The target is the phosphocarrier protein HPr from a Gammaproteobacteria bacterium.

Target sequence: MSEPMVIRHCCKIVNNHGLHTRSAAAIVELAKRFQCSIVLSSDKGESDATDMLRLMLLEASIDKEICIEASGEGAKEAVIAMTELIETGFGE

Starting nanobody, numbered sequentially along the chain: QVQLQESGGGSVQAGGSLTLSCAASGYTSSIDVMGWFRQAPGKENEGVAAIGYTGRVTTYADSVKGRFTISRDNAKDTVYLRMNSLKPEDTAIYYCASQDKVVWSYDEYDYWGQGTQVTVSS

Predicted structure:
Amino acid sequence: MSEPMVIRHCCKIVNNHGLHTRSAAAIVELAKRFQCSIVLSSDKGESDATDMLRLMLLEASIDKEICIEASGEGAKEAVIAMTELIETGFGE
Amino acid sequence: QVQLQESGGGSVQAGGSLTLSCAASGYTSSIDVMGWFRQAPGKENEGVAAIGYTGRVTTYADSVKGRFTISRDNAKDTVYLRMNSLKPEDTAIYYCASQDKVVWSYDEYDYWGQGTQVTVSS
């Protein structure tokens, strides 16, 4: 039996536009590749990684901390992938 | 230094309920993922439940699903384990644990409480 695990990692927004329409869409598309539950959070709140509107409400601008939590199958891989997406500035 | 203190353990008849609490103190950044573990006599430590910082991401060992609920109150820096429908095999020392935010360890919990005994009689 696998042990119950929640994977959490926090990283910093590095692109000038932060978490806006295009970068939120990139998060949603990445999250769809995984079967696990993924939640992103900031000091303004939290959002499921597939909820485009709530993601934008996190108000994540450059230099703000954003944190990723996941559990279930592939959670570690999902957190690593989300972290990479954020730390590369969403490809911008 | 992070300190974790469990409370709420005790003796109960099978079918009964208990709620364990774990108060955290001494952290300098967010103490993020919290978990409950247990060790029965002669057995290895096993994970029971885990909860993320937001309280929205939770997971449970199969042996306790539907009977146990993990929750947290970040205003009180406290994590709870509500245990219903207790069985004799739930008898164990229950430990609260937390992960260090700066470590990329999938299964490592860095801080541990002293444990609280739960005894379930037939």

All structures and outcomes here are computed rather than measured, so real binding may differ.

The first variant, Q99Y+D107G, gives a predicted loss against the starting design. Both positions are in CDR3. Tyr99 forms a hydrogen bond to the backbone of target Val6, which Gln99 only grazed, while Gly107 stays as marginal to target Met5 as the aspartate was. These contacts do not explain the loss.

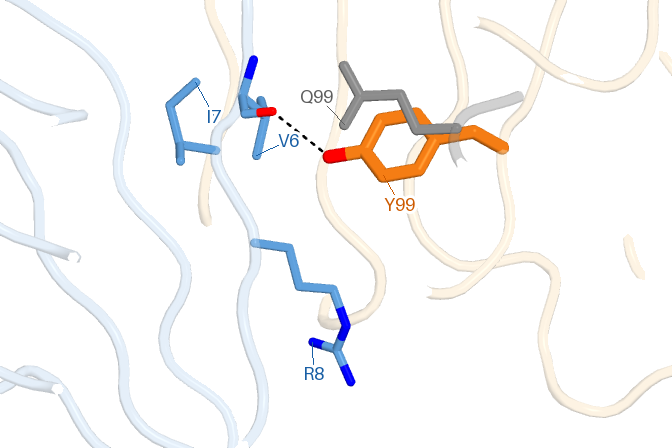
Q99Y beside target Val6, Ile7 and Arg8, with the old side chain gray, the new one orange and target residues blue. Throughout, dashed lines are the polar contacts of just the one model drawn; the text counts only contacts that most of the models share.

V57M+W104N leaves the prediction about level, so the starting design stays. In CDR2, Met57 keeps the valine's contacts with target Val6, Val39, Glu69, Ala70 and Ser71 and adds Ser37. In CDR3, Asn104 hydrogen-bonds to target His9 but gives up the tryptophan's hydrophobic contacts with Val79 and Ile80. Binder Thr54 also trades its hydrogen bonds to target Glu69 for one to Glu46. Benefits and costs may cancel.

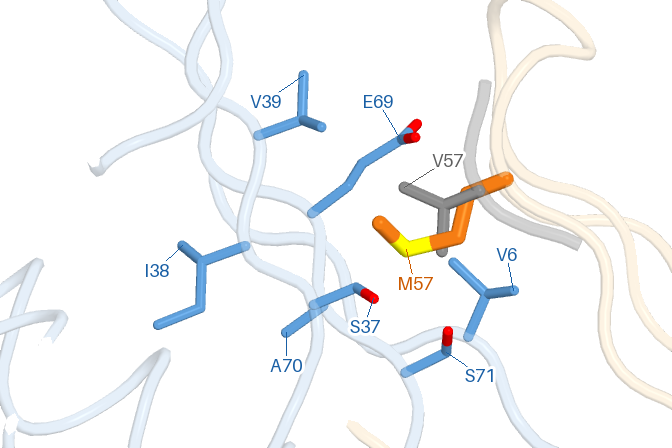
V57M among target Val6, Ser37, Val39 and Glu69 to Ser71.

V33L+R56H brings a large predicted loss, and the nanobody can no longer be placed reliably. Val33 in CDR1 lay against target Val6 and Arg8, and Arg56 in CDR2 against target Glu46. Leucine may crowd the first site, or histidine may suit the acidic neighbor less well.

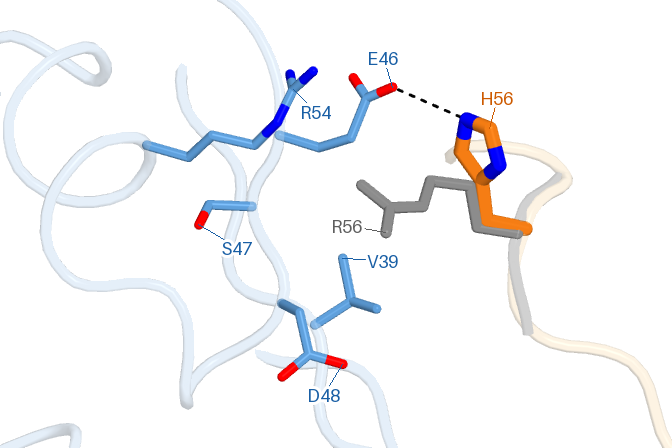
R56H near target Glu46 and Arg54.

With V57I+V102N comes a predicted gain, and this variant becomes the working design. Ile57 keeps the valine's contacts and extends to target Ser37, plausibly covering more of the strand surface with a similarly branched, nonpolar side chain. CDR3 position 102 has no lasting target contact before or after. The contacts point to Ile57, though neither edit is tested alone.

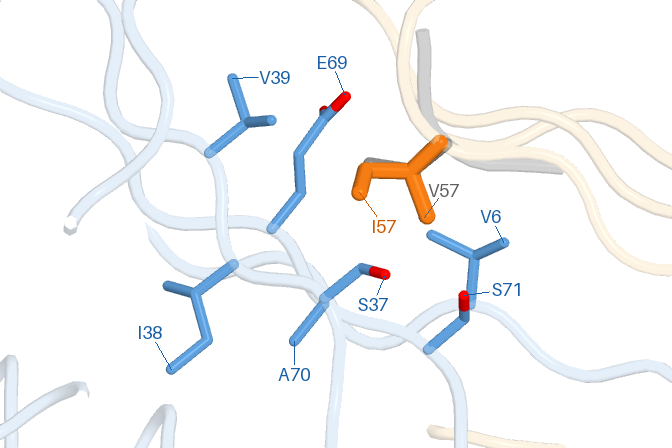
V57I among target Val6, Ser37, Val39 and Glu69 to Ser71.

Y106W, in CDR3, yields a predicted gain and joins the working design. The tyrosine touched target Met5, Ile7 and Lys76 and hydrogen-bonded to the lysine. Tryptophan gives up Met5 and that bond, but reaches Val79 and hydrogen-bonds to the backbone of Arg8. Binder Lys101 and Asn102 also pick up target Cys10. The indole seems well suited to spanning strand and helix while supplying a hydrogen-bond donor.

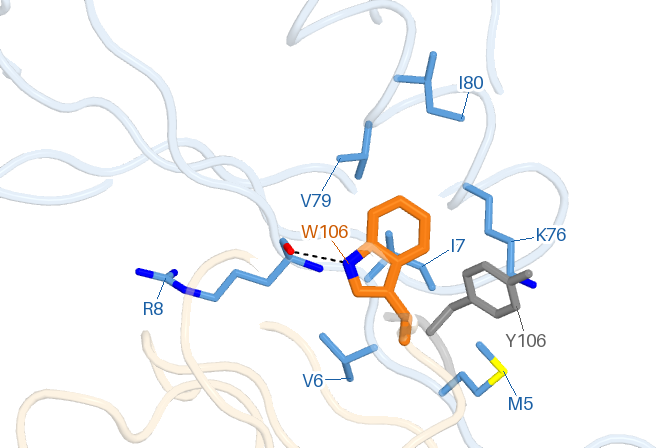
Y106W beside target Ile7, Arg8, Lys76 and Val79.

Y53R, in CDR2, registers a predicted loss and is dropped. Like tyrosine, arginine rests against target Arg8 and keeps a backbone hydrogen bond to Glu69. Binder Asn102 gains a hydrogen bond to target His9, while Lys101 and Asp107 lose touch with target Cys10 and Met5. A positive charge beside Arg8 may be a cost in this setting.

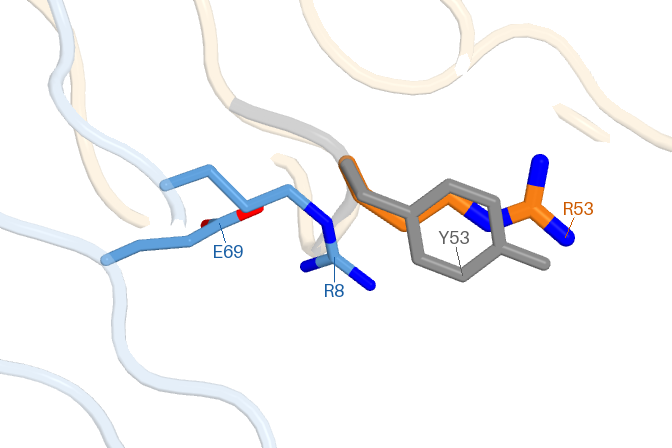
Y53R with target Arg8 and Glu69.

For V33F the result is a large predicted loss. The phenylalanine keeps the valine's contact with target Val6 but loses Arg8, and binder Asn102 loses its hydrogen bond to the target Cys10 backbone. A ring is probably too bulky for this CDR1 position and may shift the neighboring loops.

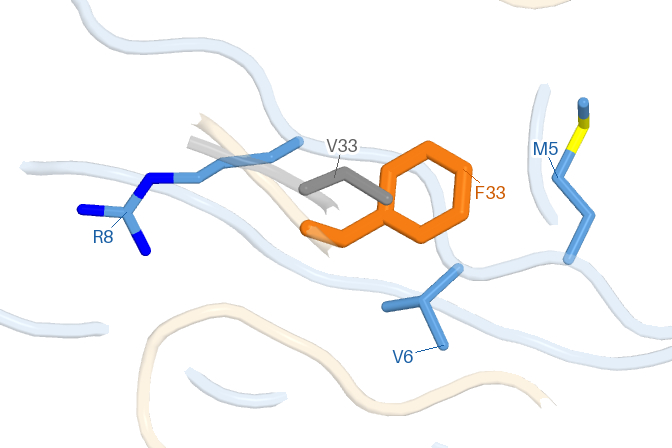
V33F near target Met5, Val6 and Arg8.

Y53F+W106F produces a predicted loss. Phe53 retains the tyrosine's contacts with target Arg8 and Glu69. Phe106, however, touches only target Met5, surrendering Ile7, Lys76, Val79 and the hydrogen bond to the Arg8 backbone. Its smaller ring has no donor, which makes it the likelier cause.

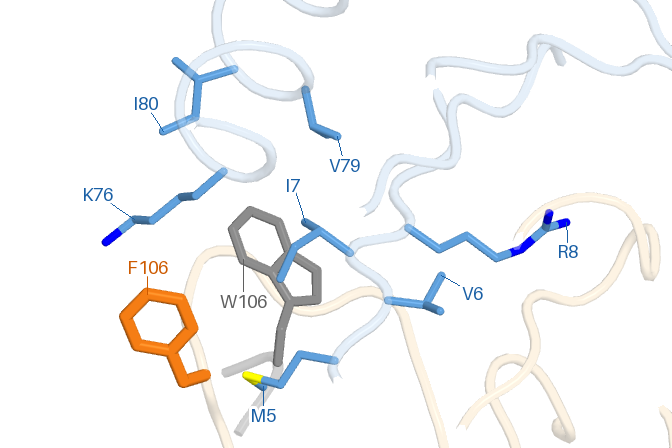
W106F beside target Met5 to Arg8, Lys76 and Val79.

A large predicted loss follows G52N+Y53N, with no dependable placement of the binder. Gly52 in CDR2 only skimmed target Val6 and Glu69, and Tyr53 lay along target Arg8. There may be no room for a side chain at 52, or asparagine at 53 may be too short to replace the ring.

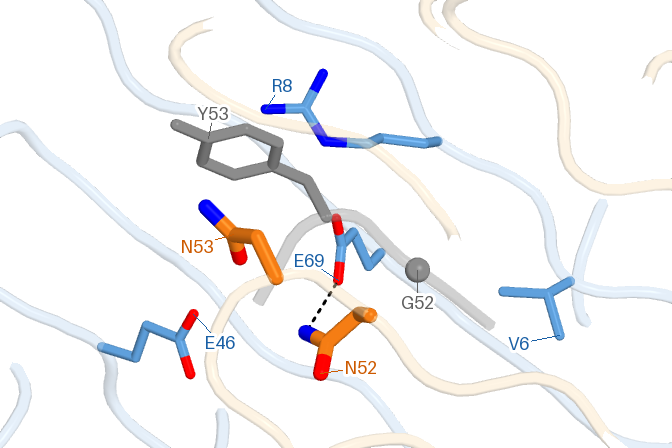
G52N+Y53N near target Val6, Arg8, Glu46 and Glu69.

I51V+Y53W comes out as a predicted loss. CDR2 position 51 remains at the fringe of target Val6, and Trp53 engages target Arg8 and Glu69 as tyrosine did. The larger ring finds no new partner, and binder Asn102 loses its bond to the target Cys10 backbone, but the cause is unclear.

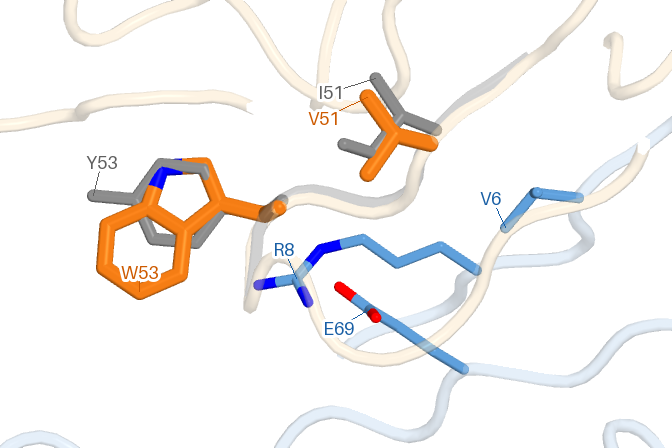
I51V+Y53W with target Val6, Arg8 and Glu69.

Y53R+I57T leads to a large predicted loss. Arg53 again keeps the tyrosine's contacts. Thr57 hydrogen-bonds to target Glu69 but no longer reaches Ser37 or Val39. Binder Val33 lets go of target Arg8, and Lys101 loses its salt bridge to target Glu65. Since Y53R alone cost less, the smaller, polar threonine probably adds to the damage.

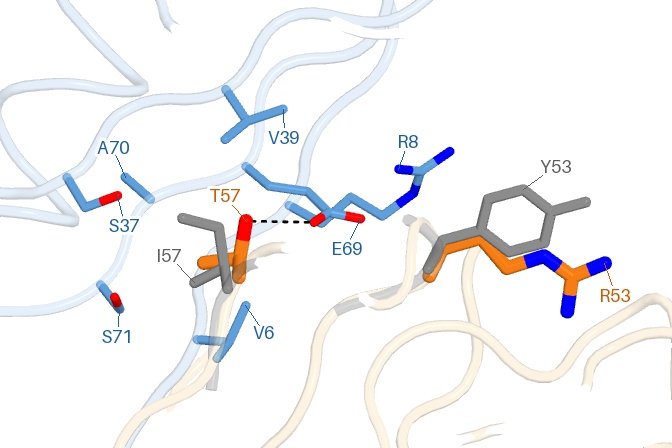
Y53R+I57T with target Arg8, Ser37, Val39 and Glu69.

T59I+W104F shows a large predicted loss and leaves the binder's position uncertain. Thr59 in CDR2 sat against target Pro4 and Met5, and Trp104 against target His9 and Ile80. Replacing Trp104 was tolerated in the earlier pair, which casts some suspicion on the wholly nonpolar Ile59, though phenylalanine could also be responsible.

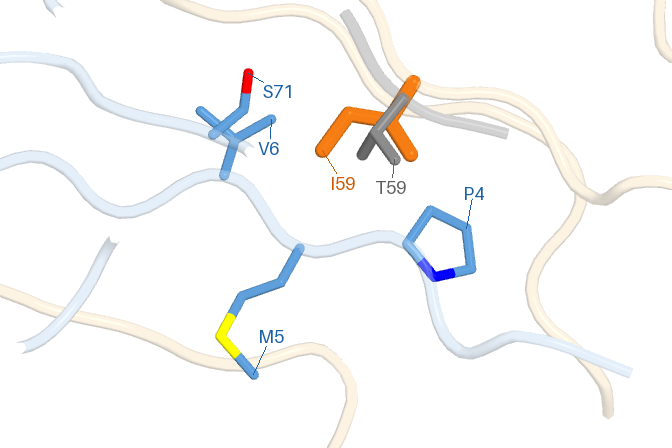
T59I beside target Pro4, Met5, Val6 and Ser71.

The pair I57T+T58D gives a large predicted loss. CDR2 position 58 only brushes target Ser71 as either residue. Thr57 again bonds to target Glu69 while losing Ser37 and Val39, and binder Val33 and Lys101 again release target Arg8 and Glu65. The repeated pattern suggests that this hydrogen bond cannot replace isoleucine's nonpolar coverage.

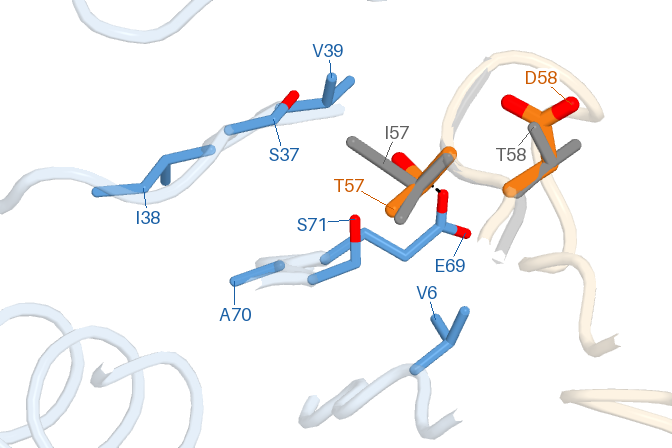
I57T+T58D near target Ser37, Val39, Glu69 and Ser71.

V33I+R56K+I57D results in a large predicted loss, and the model finds no trustworthy binding arrangement. The original residues touched target Val6 and Arg8 (from 33), Glu46 (from 56) and the patch around Val39 (from 57). Aspartate at 57 would put a negative charge on that patch beside target Glu69, a plausible cause, although extra bulk at 33 may contribute.

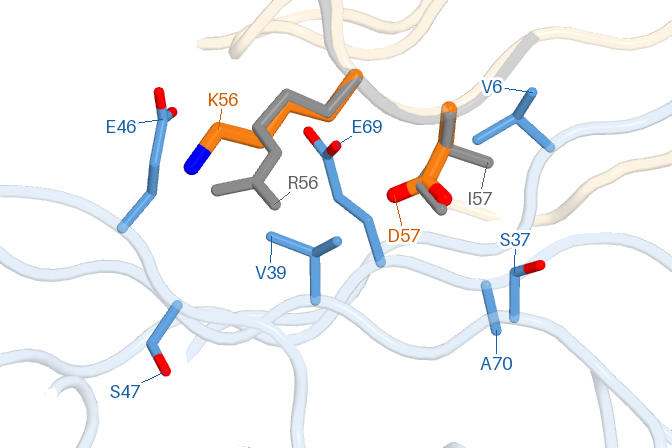
R56K and I57D near target Val39, Glu46 and Glu69, with the variant laid onto the earlier design's pose.

Y53R+R56K+T59D delivers a predicted gain and becomes the working design. Arg53 and Lys56 keep their predecessors' contacts with target Arg8, Glu69 and Glu46. Asp59 stays against target Pro4 and replaces threonine's packing against Met5 with a hydrogen bond to its backbone. Binder Thr58 adds a backbone hydrogen bond to target Ser71, and Ala50 meets target Val6, although the Val33 contact with target Arg8 and the Asn102 bond to target Cys10 lapse. Because Y53R alone was a predicted loss, the benefit probably comes from the other edits or the combination.

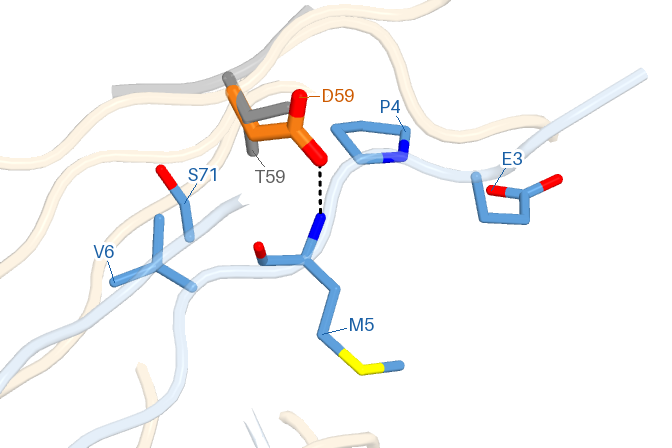
T59D beside target Pro4, Met5 and Ser71.

K56H+I57Q incurs a large predicted loss. His56 hardly reaches target Glu46, which lysine contacted. Gln57 hydrogen-bonds to target Ser37, Glu69 and Ser71, but abandons Val6, Ile38 and Ala70, and binder Thr54 loses its hold on target Glu69. The new polar bonds apparently fail to repay the lost contacts.

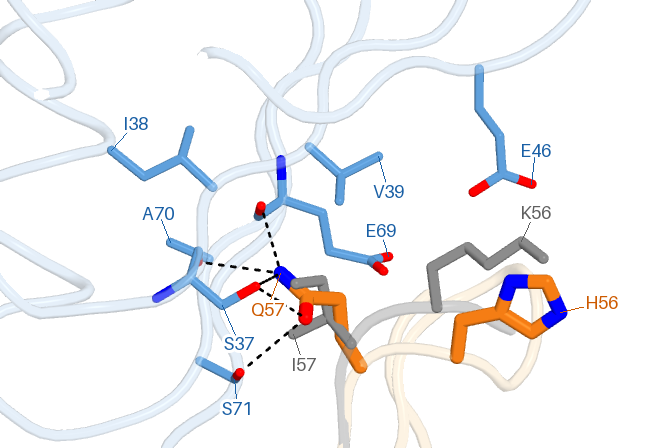
K56H+I57Q with target Ser37, Glu46, Glu69 and Ser71.

V33F+I57Y+W106I amounts to a large predicted loss, with no well-defined complex. It repeats the costly phenylalanine beside target Val6, puts a bulky ring where Ile57 met the target strands, and removes the indole that bonded to the target Arg8 backbone. Any of these could contribute.

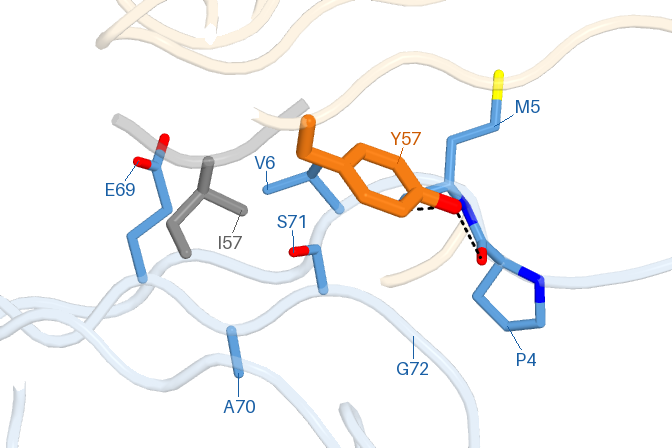
I57Y near target Val6 and Glu69 to Gly72.

The best design overall carries Y53R+R56K+V57I+T59D+V102N+Y106W. It shows a large predicted gain over the start, and its interface is modelled with confidence.

Final sequence: QVQLQESGGGSVQAGGSLTLSCAASGYTSSIDVMGWFRQAPGKENEGVAAIGRTGKITDYADSVKGRFTISRDNAKDTVYLRMNSLKPEDTAIYYCASQDKNVWSWDEYDYWGQGTQVTVSS

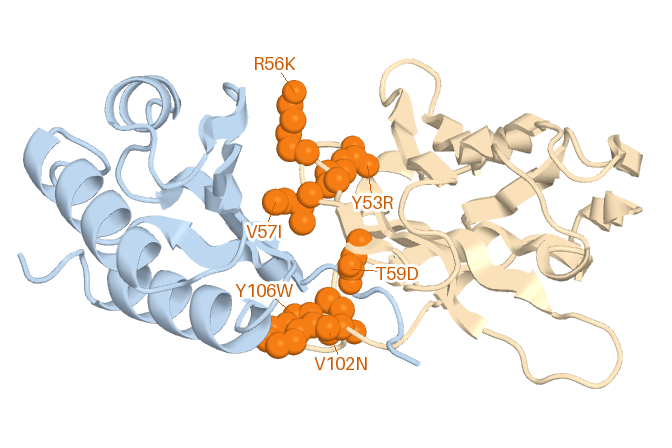
The final complex, with the target pale blue, the binder pale orange and side chains that differ from the start as orange spheres.

The predictions favor a binder that grips HPr with both CDR2 and CDR3. Position 57 wants a medium-sized nonpolar side chain over target Val6, Val39 and the Glu69 to Ser71 strand. Isoleucine appears in the best design, while variants with threonine, aspartate, glutamine or tyrosine there all fare poorly, always alongside other edits. Tryptophan at 106 is the one improvement isolated by a single edit, linking target Ile7 and Lys76 and bonding to the Arg8 backbone. Position 33 does best as a small valine against target Val6.

Around these, the favored design has salt bridges from binder Asp32 to target Arg8 and from Lys101 to target Glu65, hydrogen bonds from Thr54 to target Glu69, and Trp104 against target His9 and Ile80. A long basic side chain at 56 suits target Glu46, and a polar residue at 59, such as aspartate, can engage the target Met5 backbone. Tyrosine holds up well at 53, where arginine is favored only together with Lys56 and Asp59. The predictions argue against added bulk at 33 and against trading nonpolar coverage at 57 for hydrogen bonds. Less directly, they also discourage histidine at 56, replacing Gly52 with asparagine and shrinking Trp106.